User: The target is a flagellar operon protein from the Terrabacteria group: MVDNRLIVNHPINPAGKVQKKPAAPDKTDKQGKKVDFKKVLSRQLKEKTGVKFSKHAQNRLVSRNINLTEKDLNQLKNGIKKAEEKGSRDSLIMVNNVAYVVSVENKTVITAIDDSNIKENVFTNIDSAVFM

The starting minibinder is: SEEEYYRMSEEEFLRLVEENAKDVELMLVRANKKNKKYRVRIKFKGKQYVSDVSQEMFLRIIFTLGKHGVPIRFVQ

The predicted pose of the binder on its target:
């Protein structure tokens, strides 16, 4: 039974996850929380995969409700390592039905693509694909 | 010098892939950096099919074949 509706508990509040579409522009309070969330997300993604996620890629993960489990993050890390070993510059890495466009040269995930938004993506030519 | 293969439009090629993805044995891809096109060749039931496809169609092919574990190689 949860009594504390959480005055001070903004960071613990999972309600932020519920604010899918309107989360971006509508709420000033959510903007502050969203900035903090993105900083934590950015750090966790870098720590778990060894590479940066561009702001666009992070926005795609959030807007598409893509849940990267610990296993998925490890698979993505391993896929990036495989692309590096092959000497790739730009790779498409598939994990759990999501394609991550990765600049191996810049150690950056550029975007995340699922089958619902294929038309919305523009990127330079890739020179490898790795399926995890 | 290559084995015999069948050239298709990108629409015909995507349809072939979507209808037969589980039976595709291998996908070879050559990216053309100048025009953002991909030459895609598949081996399917002992025959080879090739098409020059847009980036959008390339992604649709990748998603379709990847779901079935089809090996994909990029070539020069």
């Amino acid at each position: 039974m949860v009594d504390n509706r959480l005055i001070v508990n903004h960071p613990i509040n999972p309600a932020g996850k519920v604010q899918k579409k309107p989360a971006a522009p509508d709420k000033t309070d959510k903007q502050g929380k969203k900035v903090d969330f993105k900083k934590v997300l950015s750090r966790q993604l870098k720590e778990k995969t060894g590479v940066k996620f561009s702001k666009h890629a992070q926005n795609r993960l959030v807007s598409r409700n893509i849940n990267l489990t610990e296993k998925d993050l490890n698979q993505l890390k391993n896929g990036i390592k495989k692309a590096e070993e092959k000497g790739s510059r730009d790779s498409l890495i598939m994990v759990n039905n999501v394609a991550y466009v990765v600049s191996v040269e810049n150690k950056t995930v550029i975007t995340a693509i699922d089958d619902s938004n294929i038309k919305e993506n523009v990127f330079t030519n890739i020179d490898s694909a790795v399926f995890m | 010098s290559e084995e015999e293969y069948y050239r298709m439009s990108e629409e015909e090629f995507l349809r072939l892939v979507e209808e037969n993805a589980k039976d595709v044995e291998l996908m070879l891809v050559r990216a053309n950096k100048k025009n953002k096109k991909y030459r895609v060749r598949i081996k399917f039931k002992g025959k080879q099919y090739v098409s020059d496809v847009s980036q959008e169609m390339f992604l649709r092919i990748i998603f379709t074949l990847g779901k079935h574990g089809v090996p994909i190689r990029f070539v020069q």

How does it sit?

Expert: Its second helix lays Leu59, Ile62 and Phe63 across a hydrophobic patch formed by the target's Leu92, Met94, Ile113, Ile118 and Phe131. Binder Tyr38 and Phe74 meet the target's stretch from Ile126 to Ala129. Below, residues numbered up to 76 are the binder's, and higher ones the target's. All structures and binding outcomes are computed, not measured.

User: Do threonine in place of Ser54 and histidine in place of Gly66 weaken or strengthen the grip?

Expert: They greatly strengthen the predicted grip, and this becomes the template, the design that the next replacements build on. Gly66 hardly reaches Phe131, whereas histidine rests against it and Met94, plausibly covering exposed hydrophobic surface. Position 54 makes no lasting contact, though neither replacement is tested alone.

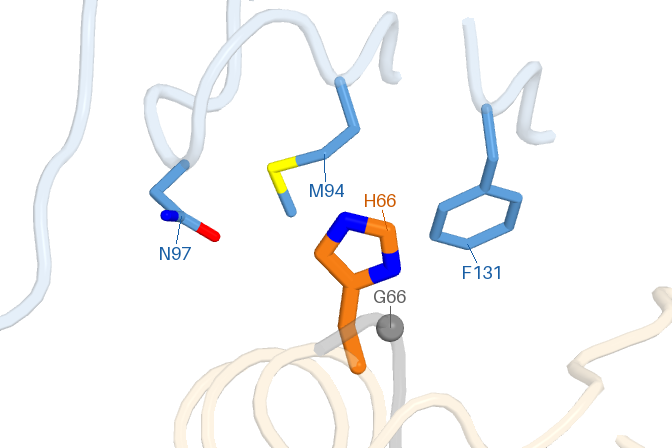
His66 near Met94, Asn97 and Phe131, with the old residue gray, the new orange and the target blue. Throughout, dashed lines are the polar contacts of just the one model drawn; some don't hold up in repeat predictions, and the text doesn't count them.

User: Do histidine in place of Tyr38 and glutamine in place of Glu56 make a weaker binder?

Expert: Yes, weaker in the prediction, so the template stays. Gln56 adds Ile118 to its Lys119 contact, but His38 loses tyrosine's hydrogen bond to the Ile126 backbone, a possible cause.

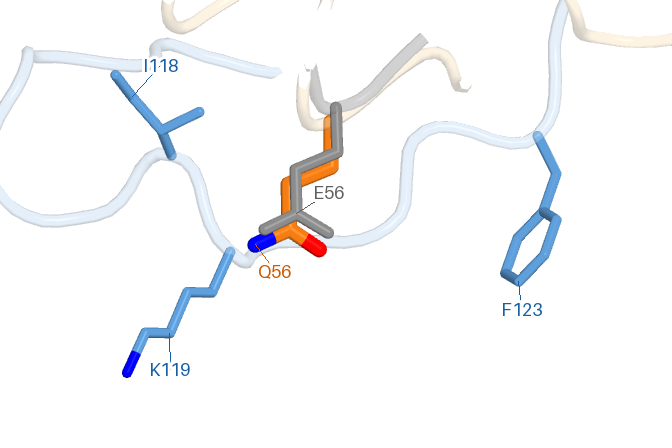
Gln56 with Ile118, Lys119 and Phe123.

User: Would serine in place of Phe63 and phenylalanine in place of His66 mature affinity?

Expert: No, predicted affinity erodes sharply, and no reliable pose emerges. Serine probably cannot fill the space Phe63 occupies among Met94, Ala99, Ile113 and Ile118, though Phe66 may share the blame.

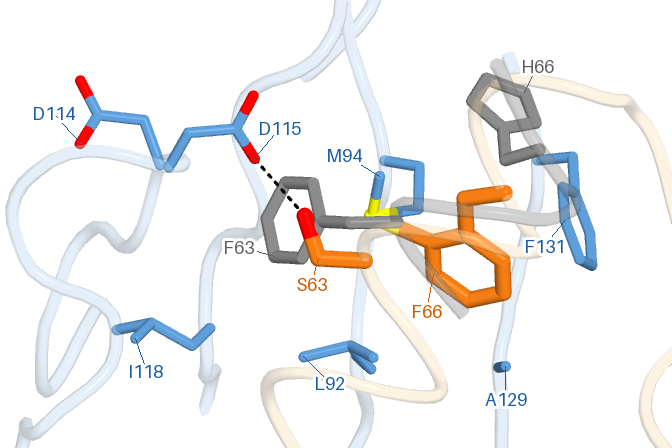
Ser63 and Phe66 amid Leu92, Met94, Ile118 and Phe131.

User: How do tyrosine in place of Arg60 and threonine in place of Ile62 affect the grip?

Expert: The modelled grip weakens greatly. They still touch Ile118 and Phe131 respectively, but hydrogen bonds to the Asn125 and Ile126 backbone disappear elsewhere. Threonine's hydroxyl may suit the oily patch poorly.

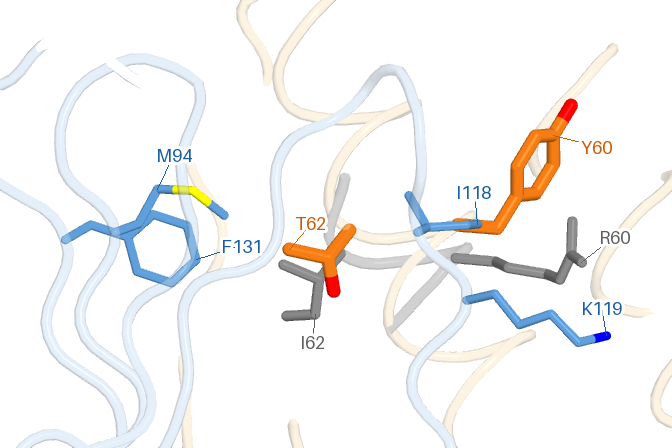
Tyr60 and Thr62 with Met94, Ile118, Lys119 and Phe131.

User: Is binding weaker with valine in place of both Gln48 and Ile62?

Expert: Not weaker, just equivalent in the prediction, and the template stays. Position 48, on a strand, has no lasting contact, and Val62 keeps Phe131, so a slightly smaller branched hydrophobe seems sufficient.

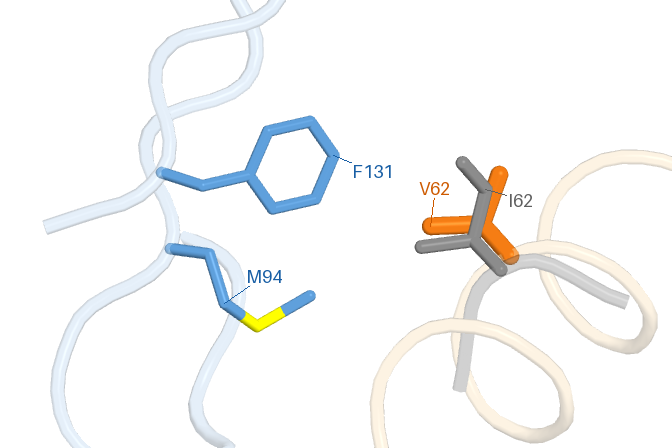
Val62 beside Met94 and Phe131.

User: Are glycine in place of Lys36 and valine in place of Leu59 affinity-maturing?

Expert: Yes, predicted affinity improves, giving a new template. Strand residue 36 gives up its hydrogen bond to the Phe123 backbone, but Val59 reaches Ile113 as well as Ile118, and Tyr38 gains a bond to the Thr124 backbone. Closer seating may explain it.

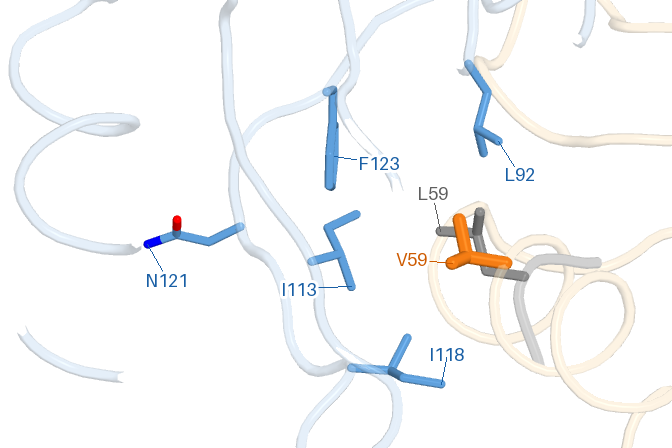
Val59 among Leu92, Ile113 and Ile118.

User: Do valine in place of Glu56 and tyrosine in place of Arg60 loosen or tighten the grip?

Expert: They loosen it greatly in the model. Both keep their neighbors, though Tyr38 loses its Thr124 bond. The contacts explain little, but Tyr60 now features in two large losses.

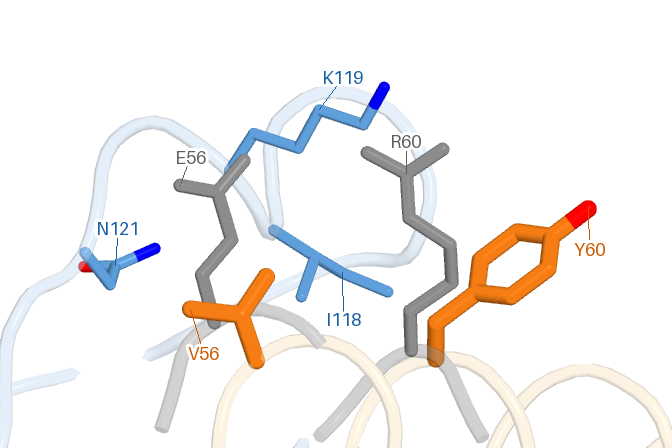
Val56 and Tyr60 near Ile118 and Lys119.

User: Do glycine in place of Tyr38 and leucine in place of Phe74 give a weaker binder?

Expert: Yes, far weaker by prediction. Glycine loses the bonds to Thr124 and Ile126. The binder shifts, and position 74 leaves the Ile126 to Ala129 stretch for Lys82, Lys86 and Val130. Both strand anchors seem disturbed.

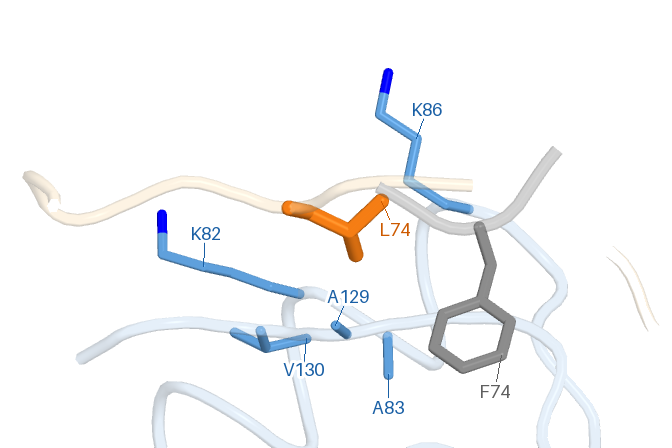
Leu74 near Lys82, Lys86 and Val130, with the old binder overlaid on the new pose.

User: Would serine in place of both Tyr38 and Ile72 mature affinity?

Expert: Yes, computed affinity rises, and this becomes the template. Ser38 keeps the Ile126 bond, while loop residue Ser72 trades nonpolar contact with Phe131 for a bond to its backbone. The binder shifts, bringing Leu26 to Phe131, Val29 to Asp127 and Ser128, and Phe74 toward Lys82 and Lys86. Small hydroxyl side chains may permit this fit.

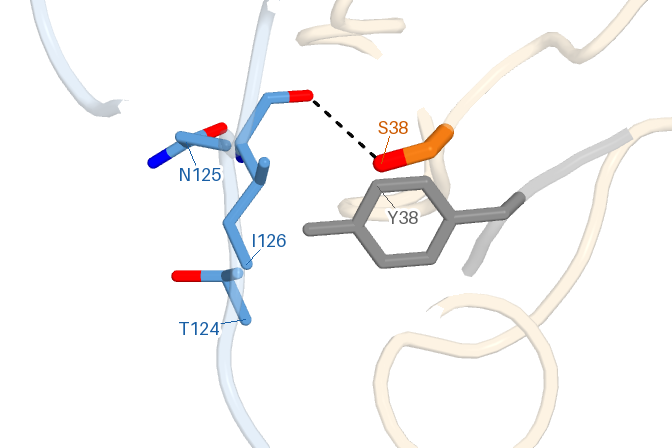
Ser38 beside Thr124, Asn125 and Ile126.

User: What do phenylalanine in place of Val59 and lysine in place of Arg60 do to the grip?

Expert: The predicted grip is essentially unchanged, so the template stays. Phe59 adds Ile126 to its hydrophobic neighbors, while Lys60 only grazes Ile118. Gain and loss may cancel.

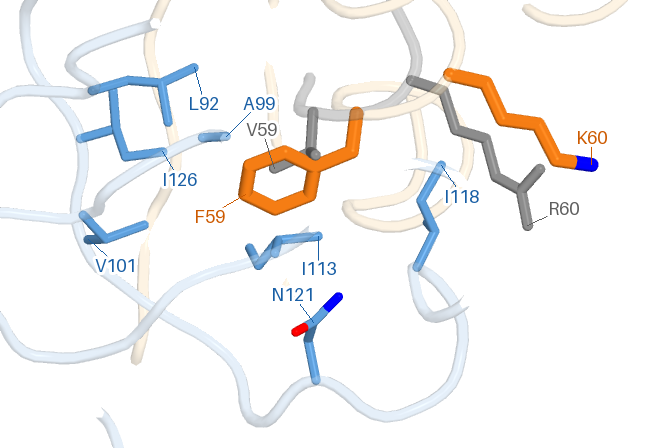
Phe59 and Lys60 with Leu92, Ile113, Ile118 and Ile126.

User: Is binding weaker with proline in place of Val59 and leucine in place of Phe74?

Expert: Yes, the prediction is much weaker, with a shifted pose. Proline loses Ile113 and Ile118 and may distort the helix. Leu74 keeps Lys86 but leaves Lys82, Ala83, Ser128 and Val130.

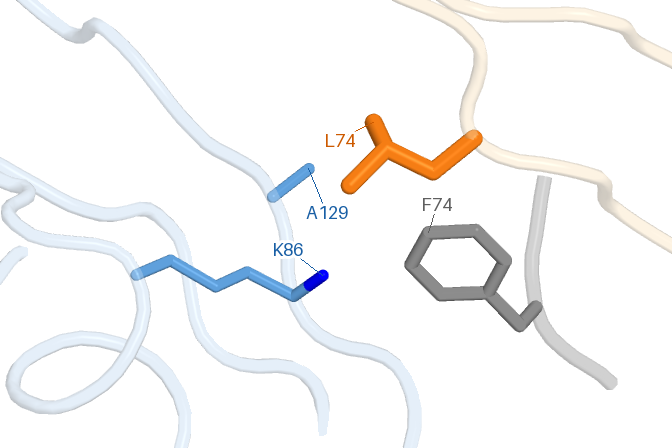
Leu74 near Lys86 and Ala129, with the old binder overlaid on the new pose.

User: Do tryptophan in place of Val29 and leucine in place of Phe58 mature affinity?

Expert: No, modelled affinity falls steeply. Trp29 bonds to the Ile126 backbone, but Ser38 loses its bond there, and helix residue 58 loses Leu92. The bulky indole may crowd the target's strand.

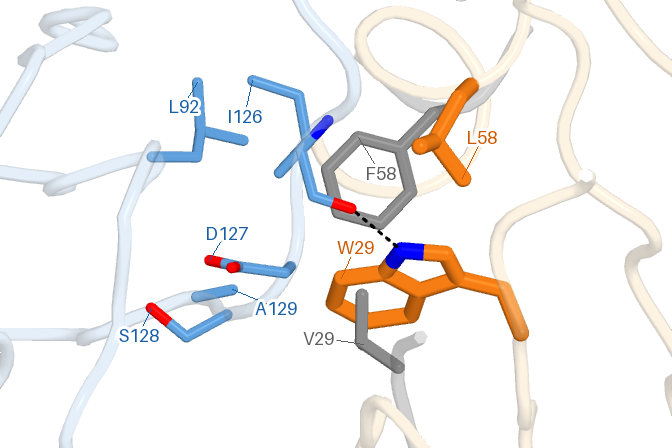
Trp29 and Leu58 with Leu92 and Ile126 through Ala129.

User: Do phenylalanine in place of Leu26 and tyrosine in place of Phe63 weaken or strengthen the grip?

Expert: They greatly weaken the expected grip. Position 26 loses Phe131. Tyr63 bonds to the Asn97 backbone but leaves Ala99 and Ile113, suggesting that its hydroxyl draws the ring from the pocket.

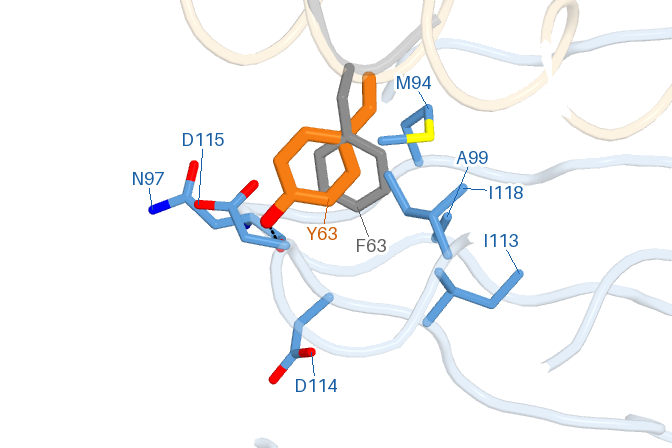
Tyr63 with Met94, Asn97, Ala99, Ile113 and Ile118.

User: Do methionine in place of Leu26 and glutamate in place of Arg30 make a weaker binder?

Expert: Yes, far weaker as modelled. Position 26 again loses Phe131, and its strand neighbor Val29 leaves the target. Arg30 only brushes Ile126 and Asp127, but glutamate may be repelled by that aspartate.

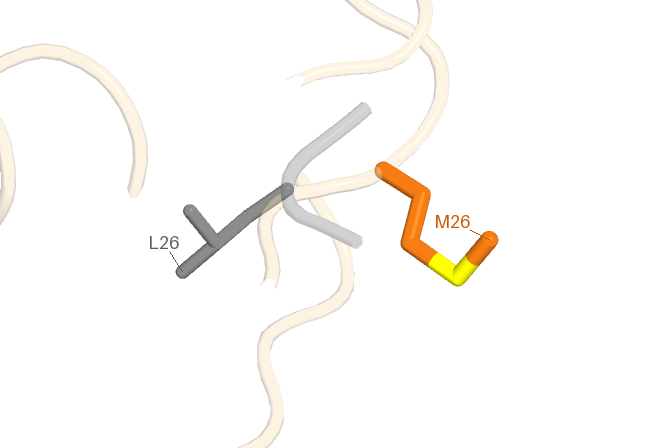
Met26, with the old binder overlaid on the new pose and no target residue near enough to draw.

User: Would aspartate in place of Gln55 and glutamate in place of Arg73 mature affinity?

Expert: No, predicted affinity drops sharply. The shorter Asp55 exchanges Val122 and Ile126 for a bond to the Phe123 backbone. Glu73 keeps the backbone pairing with Phe131, but added negative charge may suit this aspartate-bearing surface poorly.

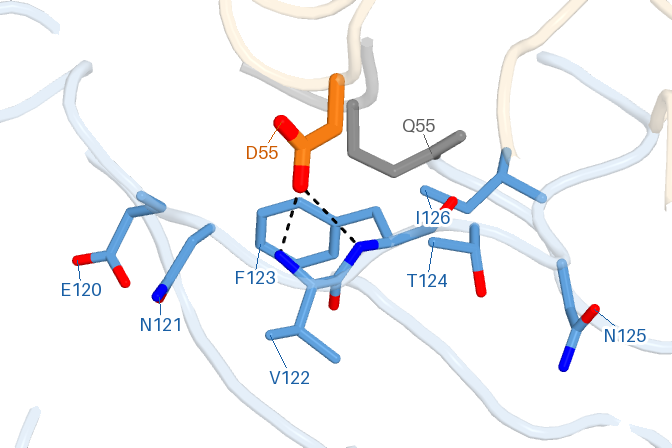
Asp55 beside Val122, Phe123 and Ile126.

User: How does the grip fare with asparagine in place of Gln55 and alanine in place of Ile62?

Expert: It is predicted to weaken greatly, and the pose shifts. Neutral Asn55 makes the same exchange as aspartate, hinting that length matters. Ala62 loses Leu92 and scarcely reaches Met94 and Phe131, probably leaving a gap.

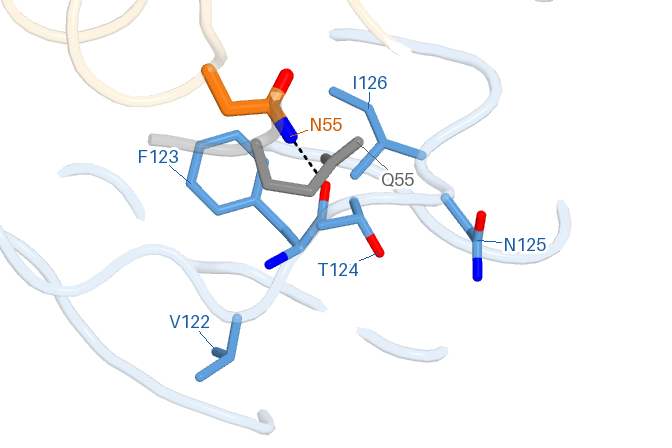
Asn55 near Val122, Phe123 and Ile126.

User: Is binding weaker with asparagine in place of Val29 and methionine in place of Ile62?

Expert: Yes, much weaker by computation. Asn29 only skims Asp127 and Ser128. Met62 keeps isoleucine's neighbors and adds Ala129, but His66 loses a hydrogen bond to Asn97. Either replacement could be responsible.

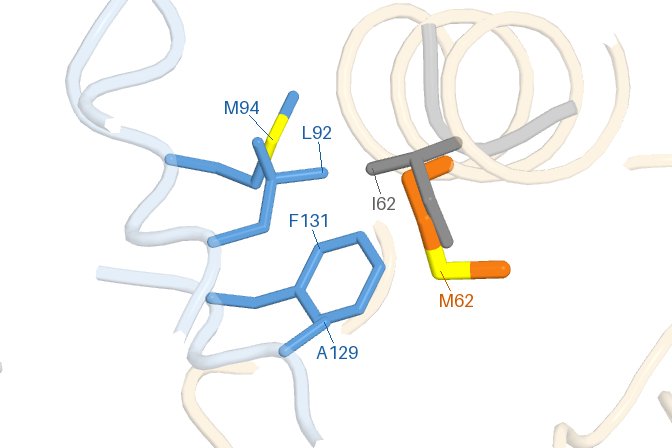
Met62 among Leu92, Met94, Ala129 and Phe131.

User: Are threonine in place of Ser72 and aspartate in place of Phe74 affinity-maturing?

Expert: No, predicted affinity erodes. Thr72 loses the bond to the Phe131 backbone. Asp74 forms salt bridges with Lys82 and Lys86, but these apparently cannot offset the losses, which include the Leu26 and Val29 contacts.

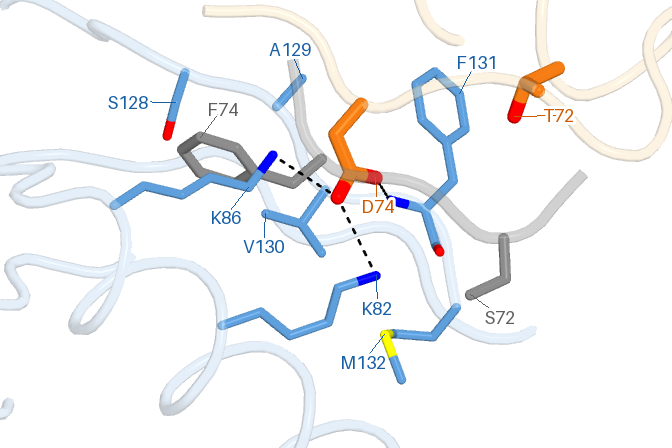
Thr72 and Asp74 with Lys82, Lys86, Val130 and Phe131.

User: Which design is best overall?

Expert: The template from the double-serine trial, carrying Gly36, Ser38, Thr54, Val59, His66 and Ser72. It has a confidently modelled interface and is predicted to bind far better than the start: SEEEYYRMSEEEFLRLVEENAKDVELMLVRANKKNGKSRVRIKFKGKQYVSDVTQEMFVRIIFTLHKHGVPSRFVQ

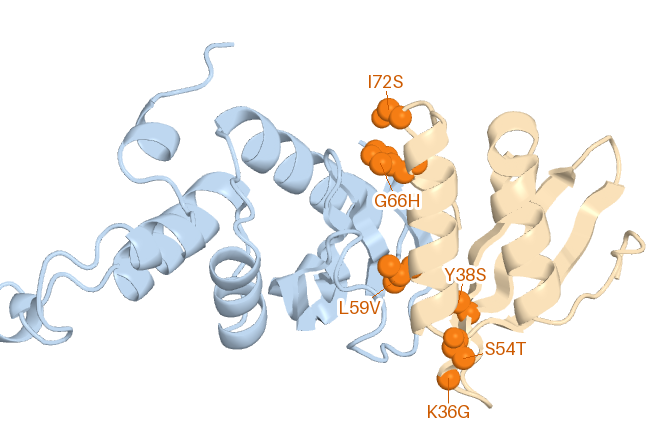
The final complex, with the target pale blue, the binder pale orange and changed side chains as orange spheres.

User: What does this target want from a binder?

Expert: The predictions favor a helix covering its hydrophobic patch: Phe58, valine or phenylalanine at 59, a branched hydrophobe at 62, Phe63 in the pocket, and His66 by Met94, Asn97 and Phe131. Gln55 reaches Val122 and Ile126 alongside.

They also favor hydrogen bonds to the target's backbone, from Ser38 to Ile126, from Ser72 to Phe131, and through strand pairing by Arg73 and Val75. Leu26, Val29 and Phe74 supply nonpolar contact around these bonds.

Because replacements come in pairs, individual blame is uncertain. Still, the predictions argue against shortening Gln55, proline at 59, tyrosine at 60, alanine or threonine at 62, serine or tyrosine at 63, and replacing Leu26, Val29 or Phe74.